# Side-chain replacements in an antibody Fv against an AlpA family regulator

The target is an AlpA family transcriptional regulator from Sutterellaceae: MRKRDRTIPPLGLLMVDVKEAAAMLSIGESTVWKKVKEDPSFPRPVRLSPKCTRFKVDDIRKWVKSVGTGVSA

The starting Fv, numbered sequentially along its heavy (H:) and light (L:) chains, is: VH: EVQLVESGGGLVQPGGSLRLSCAASGYTFNLYAIHWVRQAPGKGLEWIGGIFPGLKDTIFSPKFKGRFTISADTSKNTAYLQMNSLRAEDTAVYYCARKDVLIGFDYWGQGTLVTVSS VL: DIQMTQSPSSLSASVGDRVTITCRASSSISYYFFHWYQQKPGKAPKLLIYSASILYSGVPSRFSGSRSGTDFTLTISSLQPEDFATYYCQQSSSTGTFGQGTKVEIK

The predicted pose of the binder on its target:
């Protein structure tokens, strides 16, 4: 029981698939891919293989905080 | 302090429409998603959908897609839930909640009651 | 779609008791998409624990969360009068699915 919690990597090292990344941002998967294509500042996908693409959780956190600065309240 | 205030609830007949508002304050509106969650009397929490105002995109529970829509007006720091073709089973308290990418729904409004009855 | 099943649906306990509530996910989810909420009658839910085990700001240390596989557990080490409430688990990895709730009542 307790040893299973040891195998969870630190939050900043976790990677998520595009569905999970979209869920974190509360947006559609197609919107994630549109942002990847059109916005160089959006988190870059990490391609582990031709059919396996991931996003770093920490990159998503940092991007959200950086994009929100300067938006009027 | 972060505050969310729902409004627009009330009594509506079956087949009717209603728009709820969620006025947000105390934080940068475009940094966080706003989600809608409802609770029928004596029942549990049911997720409806959410919007990320900075990207103007929405996600929905499949149950509500088509009848309900979510929008936001960033100039007013307000999210909206448009409900159409209302049924008796849509009677509930409707909450809006702010979502941080990692923390979940960290701030909730007080809720607004929608009653669908003849 | 991931279903969240809470156990038990309700329980009765005395002040000072150790209380354990379990939530089972129908398929594997990453722990940081799992959260616990507390709701008192007539009030909005409040975030209690996020990412399975991290206490939200202002939450007393008698609350703790853990995970084993697809089973998530909320524990109250010594139940206090203000802890009588309904507790909900949530996953946010694909949609926003809540468990059905667990009502904790005074014995």

All structures and outcomes are computational predictions, not experimental measurements.

## H:Leu31 to Val, H:Lys99 to Thr, H:Val101 to Ile and L:Ser92 to His

Set against the starting sequence, this mutant is predicted to bind less well. In CDR-H3, H:Ile101 gains target Ile60 (unprefixed residues are the target's), but H:Thr99 loses lysine's hydrogen bond to the Met24 backbone, probably for lack of reach. H:Val31 still meets Gly68, and L:His92 remains peripheral.

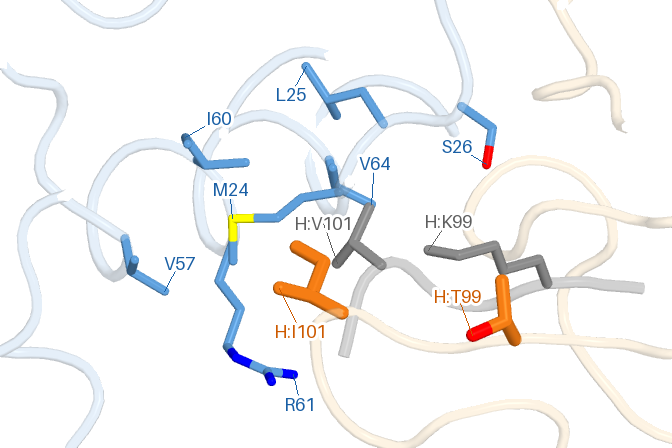
H:Val101 to Ile and H:Lys99 to Thr near Met24 and Ile60, with old side chains gray, new ones orange and target residues blue. Here and below, any dashes link polar atoms that lie close in one sampled model; the text follows the consensus of the predictions, so the two can differ.

## H:Leu31 to Ile and H:Gly54 to Leu

With these replacements, the modelled hold on the target tightens. H:Ile31 in CDR-H1 extends from Gly68 to Val64 and Val67, while H:Leu54 in CDR-H2 reaches Val67 where glycine made no lasting contact. Together they plausibly bury more of this nonpolar helical surface, and both enter the parent sequence.

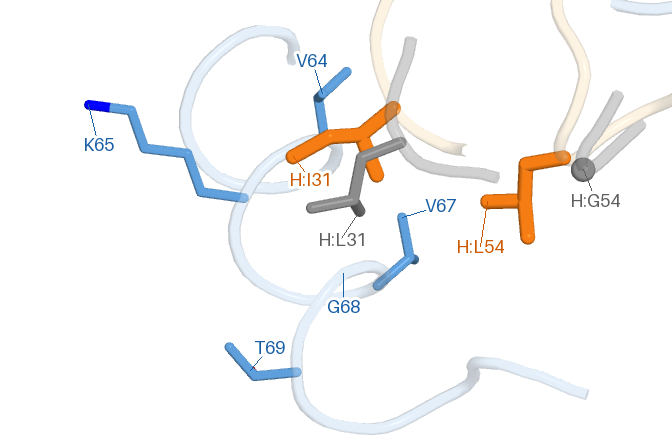
H:Leu31 to Ile and H:Gly54 to Leu beside Val64, Val67 and Gly68.

## H:Ile59 to Tyr, L:Tyr31 to Asn, L:Tyr32 to Met and L:Phe33 to Leu

Predicted affinity falls steeply. In CDR-L1, L:Asn31 gives up Ile8 and Pro9, and L:Leu33 keeps Glu20 but loses Val16 and Met24. L:Met32 exchanges Leu11 for Met24 and Val57, and H:Tyr59 exchanges Ile27 for Ala23. Reduced nonpolar cover by CDR-L1 may explain the decline.

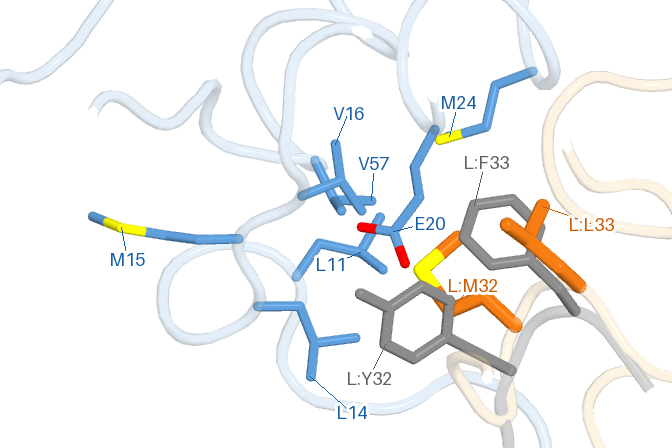
L:Tyr32 to Met and L:Phe33 to Leu near Leu14, Val16 and Met24.

## H:Lys99 to Phe and H:Val101 to Pro

Compared with the parent sequence, computed binding is inferior. Both new residues lie against Met24, but phenylalanine cannot donate lysine's hydrogen bond, and proline may constrain CDR-H3. Added light-chain contacts evidently do not compensate.

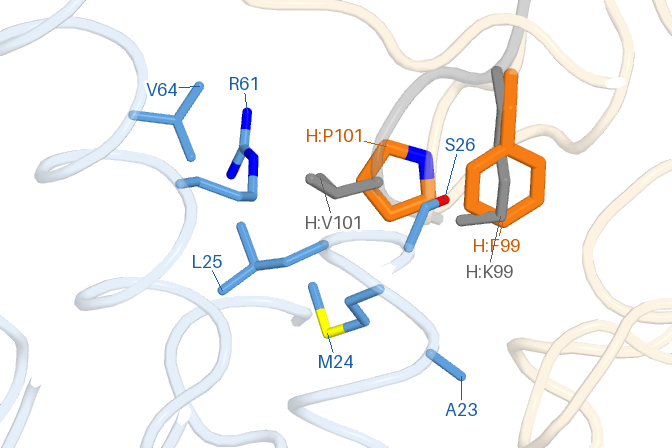
H:Lys99 to Phe and H:Val101 to Pro around Met24.

## H:Lys99 to Phe, H:Leu102 to Met, L:Ser30 to Lys and L:Phe33 to Asn

The predicted hold loosens greatly. Hydrogen bonds from H:Lys99 to Met24 and from L:Ser30 to Glu20 disappear. H:Met102 retains Leu11 and Val57 but releases Met24, and the small, polar L:Asn33 merely grazes Glu20. Met24 thus loses partners on both chains, a likely cost.

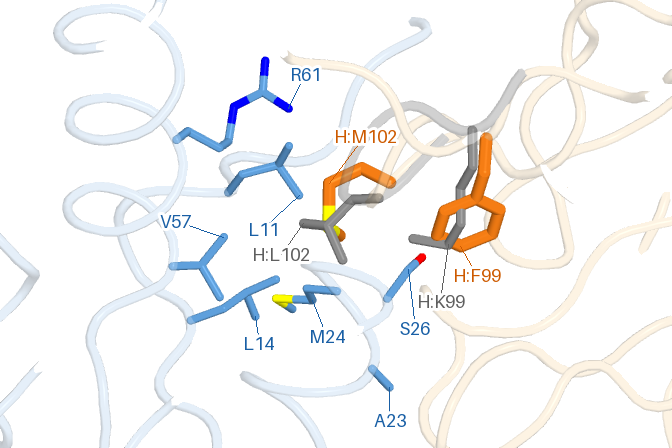
H:Leu102 to Met and H:Lys99 to Phe near Leu11, Met24 and Val57.

## H:Ala33 to Gly, H:Leu54 to Tyr, H:Leu55 to Lys and L:Phe33 to Leu

Expected affinity drops. H:Tyr54 adds Trp63 and a hydrogen bond to the Ala73 backbone, but H:Lys55 abandons Ile27 and brings like charge near Lys35. Neighbouring H:Asp57 trades its hydrogen bonds for a salt bridge with Lys35, and the H:Lys99 bond is lost. L:Leu33 misses Val16, while H:Gly33 changes little. The losses apparently outweigh the gains.

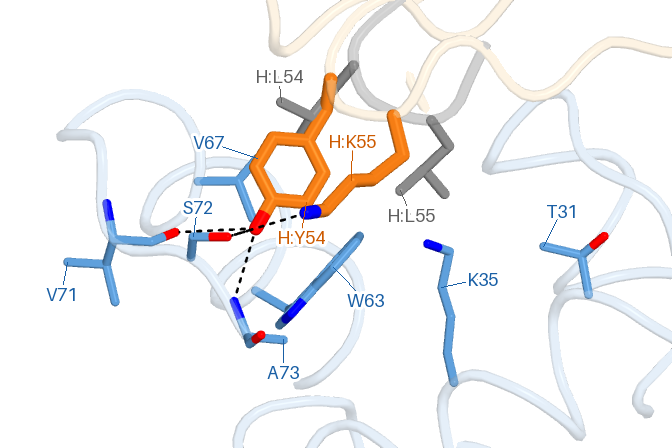
H:Leu54 to Tyr and H:Leu55 to Lys near Lys35, Trp63 and Ala73.

## H:Ile31 to Phe and H:Leu102 to Pro

Against the parent sequence, predicted binding is far weaker. H:Phe31, although larger, no longer reaches Val64. H:Pro102 meets Arg61 instead of Leu11, Met24 and Val57, which suggests that its compact ring cannot cover the hydrophobic patch as leucine does.

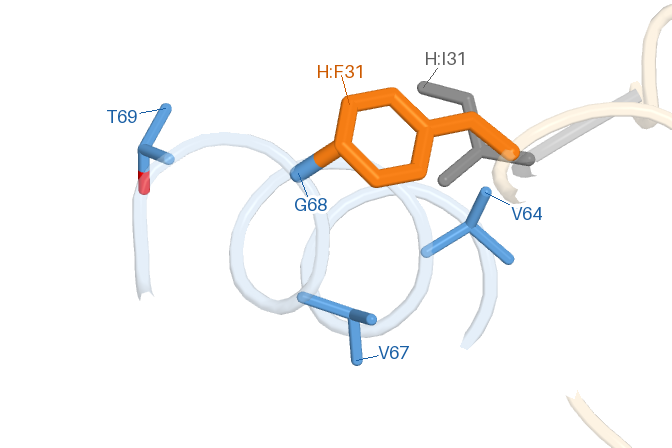
H:Ile31 to Phe beside Val64, Val67 and Gly68.

## H:Lys99 to Pro and L:Tyr32 to Gly

The modelled hold slackens severely, and the Fv cannot be placed reliably on the target. Proline removes the donor to the Met24 backbone, and glycine removes the side chain covering Leu11 and Leu14. Either could contribute, but new contacts cannot be assessed.

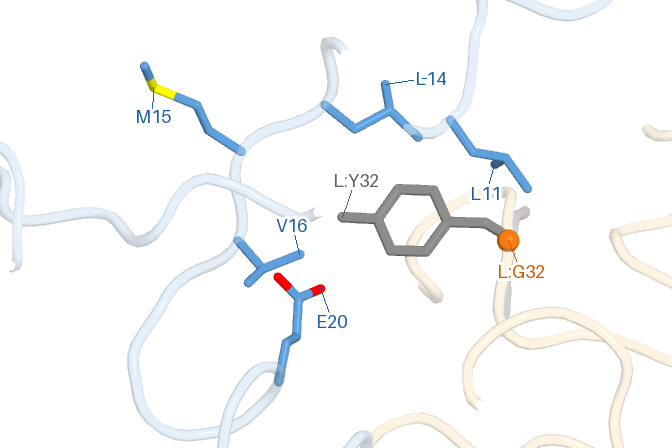
L:Tyr32 to Gly near Leu11 and Leu14, with the mutant overlaid on the parent sequence's pose.

## H:Asp57 to Gly, L:Tyr31 to Arg, L:Tyr32 to Glu and L:Ser94 to Asp

Computed affinity declines sharply, and the binder shifts position. H:Gly57 forfeits hydrogen bonds to Thr31 and the Gly28 backbone. L:Arg31 leaves Ile8 and Pro9, and L:Glu32 retains only Leu14; charges probably suit this nonpolar stretch poorly. A new salt bridge from L:Asp94 in CDR-L3 to Lys19 does not rescue the mutant.

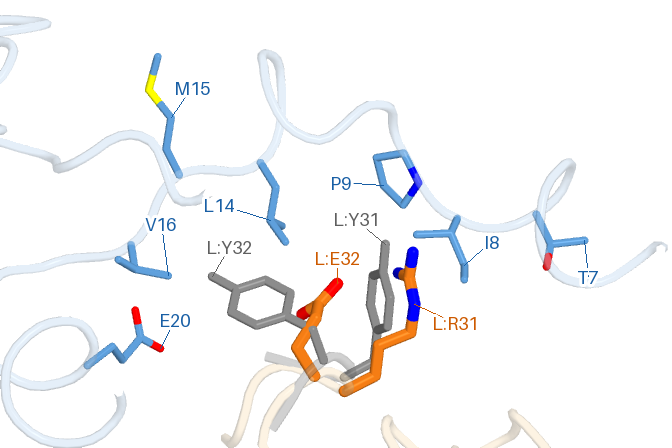
L:Tyr32 to Glu and L:Tyr31 to Arg near Ile8, Pro9 and Leu14.

## H:Leu102 to Phe, L:Tyr31 to Phe, L:Phe33 to Asn and L:Ser92 to Ala

This mutant is predicted to bind less well than the parent sequence. H:Phe102 keeps Val57 and gains Arg61 but loses Leu11 and Met24, while L:Asn33 only brushes Glu20 and Met24. L:Phe31 moves from Ile8 and Pro9 to Leu13, and L:Ala92 stays marginal. Poorer packing around Met24 is again a plausible cause.

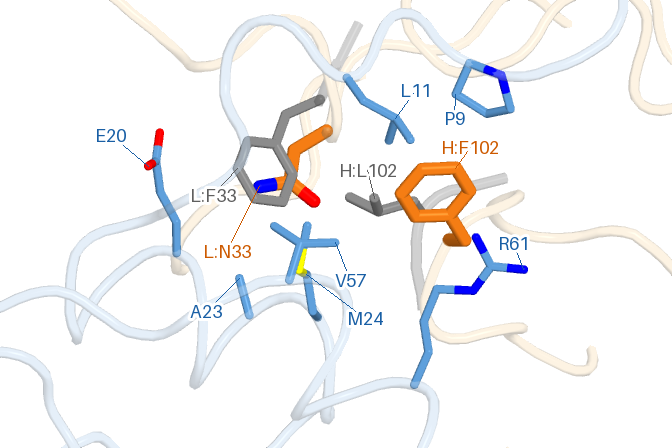
H:Leu102 to Phe and L:Phe33 to Asn around Glu20, Met24 and Val57.

## H:Ala33 to Gly, H:Val101 to Leu, L:Ser30 to Leu and L:Tyr32 to Ile

The predicted hold tightens. Where valine touched only Met24, the longer H:Leu101 also reaches Leu25, Ile60, Arg61 and Val64, making it the likeliest contributor. H:Gly33 still skims Ser26, and H:Thr58 gains a backbone hydrogen bond with Gly28. Although L:Leu30 loses serine's bond to Glu20 and L:Ile32 keeps Leu14 without Leu11, all four replacements pass into the parent sequence.

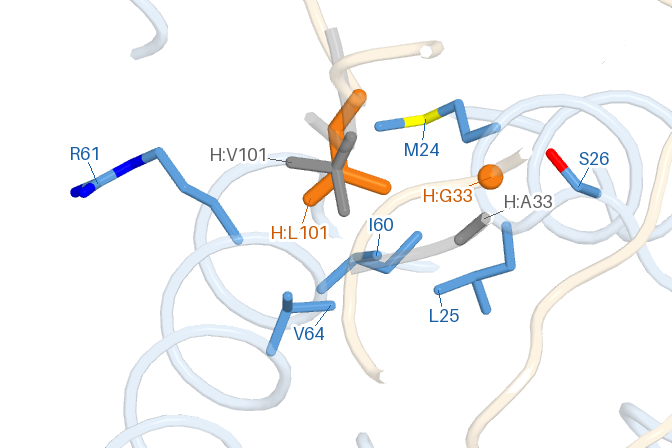
H:Val101 to Leu and H:Ala33 to Gly near Met24, Leu25, Ser26 and Ile60.

## L:Tyr31 to Phe and L:Tyr56 to Gln

Expected affinity is about level, and the parent sequence stands. L:Phe31 rests on Pro9 as tyrosine did, so the hydroxyl seems dispensable. L:Gln56 in CDR-L2 forms a new hydrogen bond to Arg6 without evident benefit.

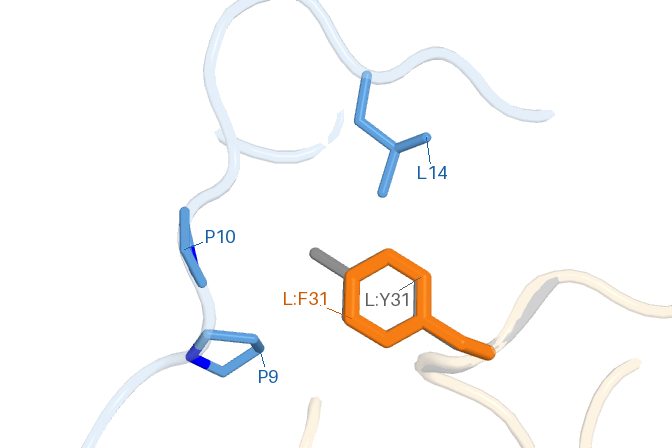
L:Tyr31 to Phe beside Pro9.

## H:Thr28 to Ile, H:Leu101 to Val, L:Leu30 to Ser and L:Ile32 to Tyr

Relative to the parent sequence, modelled binding is inferior. H:Val101 retreats to Met24 alone, and the H:Thr58 backbone bond disappears. L:Tyr32 adds Leu11 and Val57, while H:Ile28 and L:Ser30 make only glancing contact. This partial reversal supports a role for H:Leu101 without isolating it.

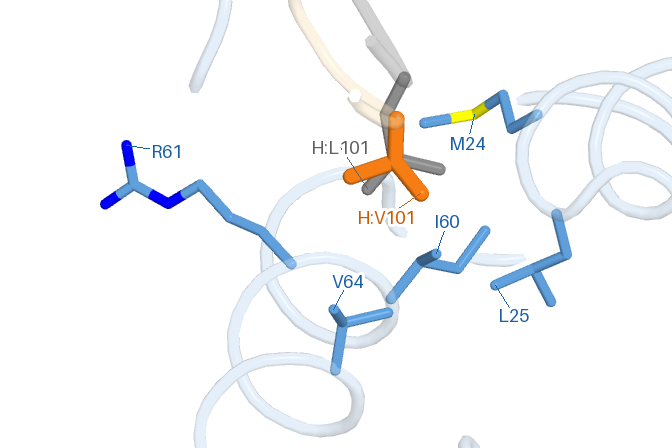
H:Leu101 to Val among Met24, Leu25, Ile60 and Val64.

## H:Asn30 to Ile and H:Phe52 to Leu

The computed hold is essentially unchanged, and neither replacement is kept. H:Leu52 preserves packing against Leu25, Ser26 and Ile27 and adds a backbone hydrogen bond with Ser26. It loses Trp63, which H:Leu54 picks up, perhaps in compensation. H:Ile30, like asparagine, stays clear of the target.

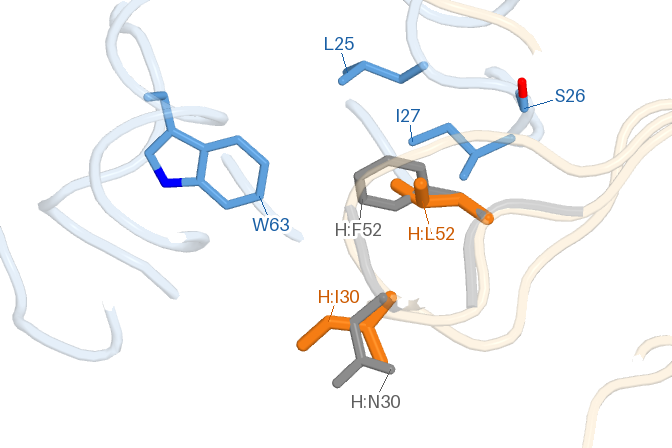
H:Phe52 to Leu and H:Asn30 to Ile, with Leu25, Ser26, Ile27 and Trp63.

## H:Ile59 to Val, H:Tyr107 to Phe, L:Phe33 to Trp and L:Tyr50 to Asp

Predicted affinity decreases. L:Trp33 hydrogen-bonds to Glu20 but loses Val16, and H:Val59 swaps Ala23 for Ile27. H:Phe107 and framework residue L:Asp50, like their predecessors, make no stable contact. The H:Thr58 and H:Lys99 bonds vanish and H:Leu101 leaves Leu25, possibly because the bulkier indole disturbs the fit.

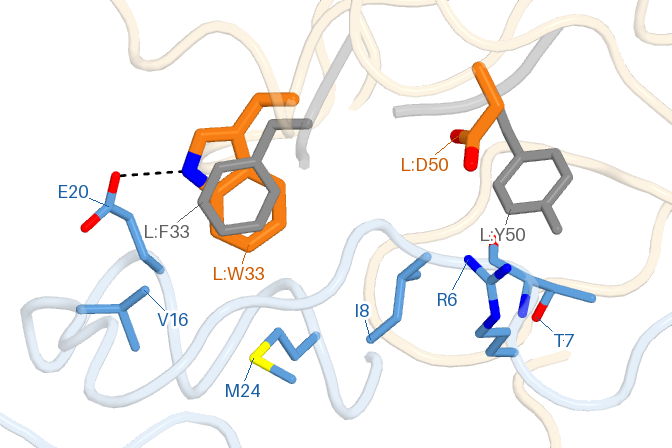
L:Phe33 to Trp and L:Tyr50 to Asp, with Arg6, Val16, Glu20 and Met24.

## L:Tyr31 to Phe and L:Ser92 to Thr

Mutant and parent sequence are indistinguishable in predicted binding, so the parent is retained. The ring at L:31 again lies on Pro9, and L:Thr92, like serine, scarcely reaches Ala23.

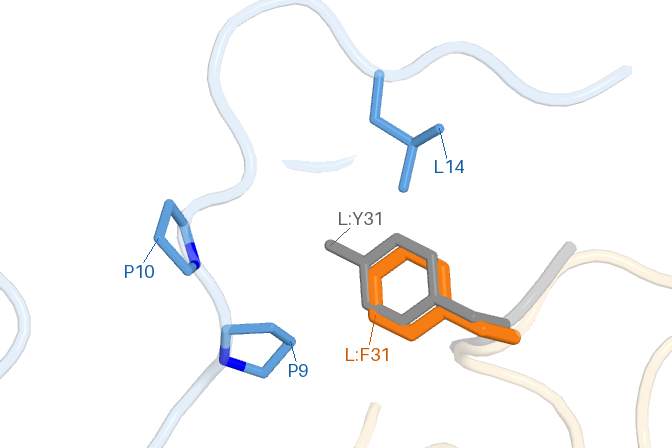
L:Tyr31 to Phe near Pro9 and Leu14.

## H:Tyr32 to Glu, H:His35 to Asn, H:Leu55 to Gln and H:Ile103 to Asp

The modelled hold weakens drastically, leaving no trustworthy binding arrangement. In the parent sequence, H:His35 hydrogen-bonds to Ser26 and H:Leu55 lies against Ile27, Lys35 and Trp63; both interactions are put at risk. The new acids replace residues without lasting target contacts, and the cause cannot be assigned.

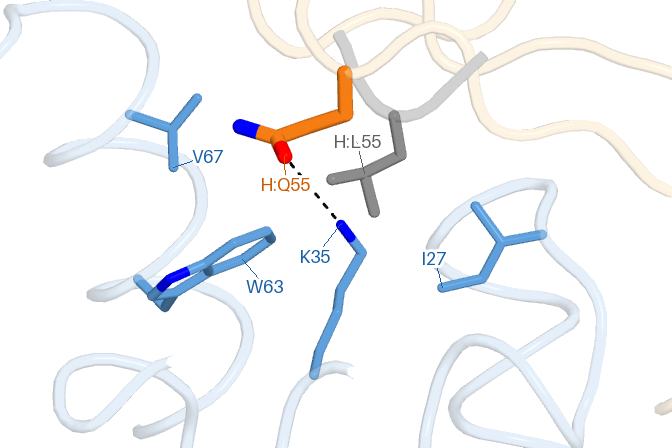
H:Leu55 to Gln near Ile27, Lys35 and Trp63.

## The resulting design and the target's preferences

The best design carries H:Ile31, H:Gly33, H:Leu54, H:Leu101, L:Leu30 and L:Ile32. It has a confidently modelled interface and is predicted to bind far better than the starting Fv.

Its sequence is: VH: EVQLVESGGGLVQPGGSLRLSCAASGYTFNIYGIHWVRQAPGKGLEWIGGIFPLLKDTIFSPKFKGRFTISADTSKNTAYLQMNSLRAEDTAVYYCARKDLLIGFDYWGQGTLVTVSS VL: DIQMTQSPSSLSASVGDRVTITCRASSSILYIFFHWYQQKPGKAPKLLIYSASILYSGVPSRFSGSRSGTDFTLTISSLQPEDFATYYCQQSSSTGTFGQGTKVEIK

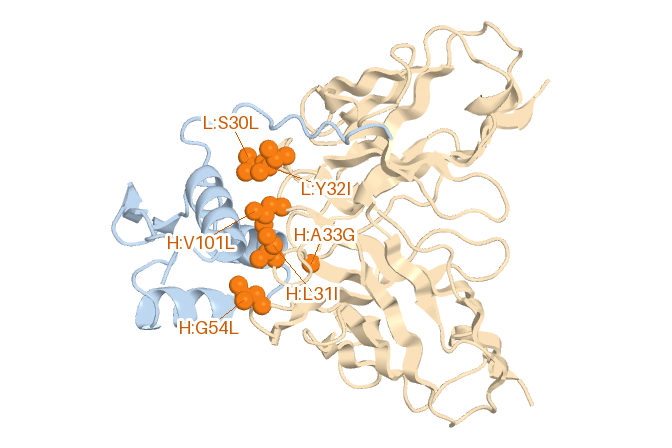
The final complex, with the target pale blue, the binder pale orange and side chains that differ from the start as orange spheres.

Because every mutant combines replacements, individual preferences remain inferences. The predictions favor aliphatic side chains on the target's nonpolar helices: H:Ile31 and H:Leu54 around Val67, H:Leu101 between Met24 and Ile60, and H:Leu102 against Leu11 and Val57. They also favor H:Leu55 on Ile27 and Trp63, with phenylalanine or leucine nearby at H:52. In the light chain, they favor an aromatic ring at L:31 on Pro9, a hydrophobic L:32 such as isoleucine on Leu14, and L:Phe33 spanning Val16, Glu20 and Met24.

The polar partners to preserve are H:Lys99 for the Met24 backbone, H:His35 for Ser26, and H:Asp57 for Gly28 and Thr31. The predictions disfavor proline in CDR-H3, polar or charged residues at H:55 and L:31 to L:33, and new peripheral polar contacts gained at the expense of central packing.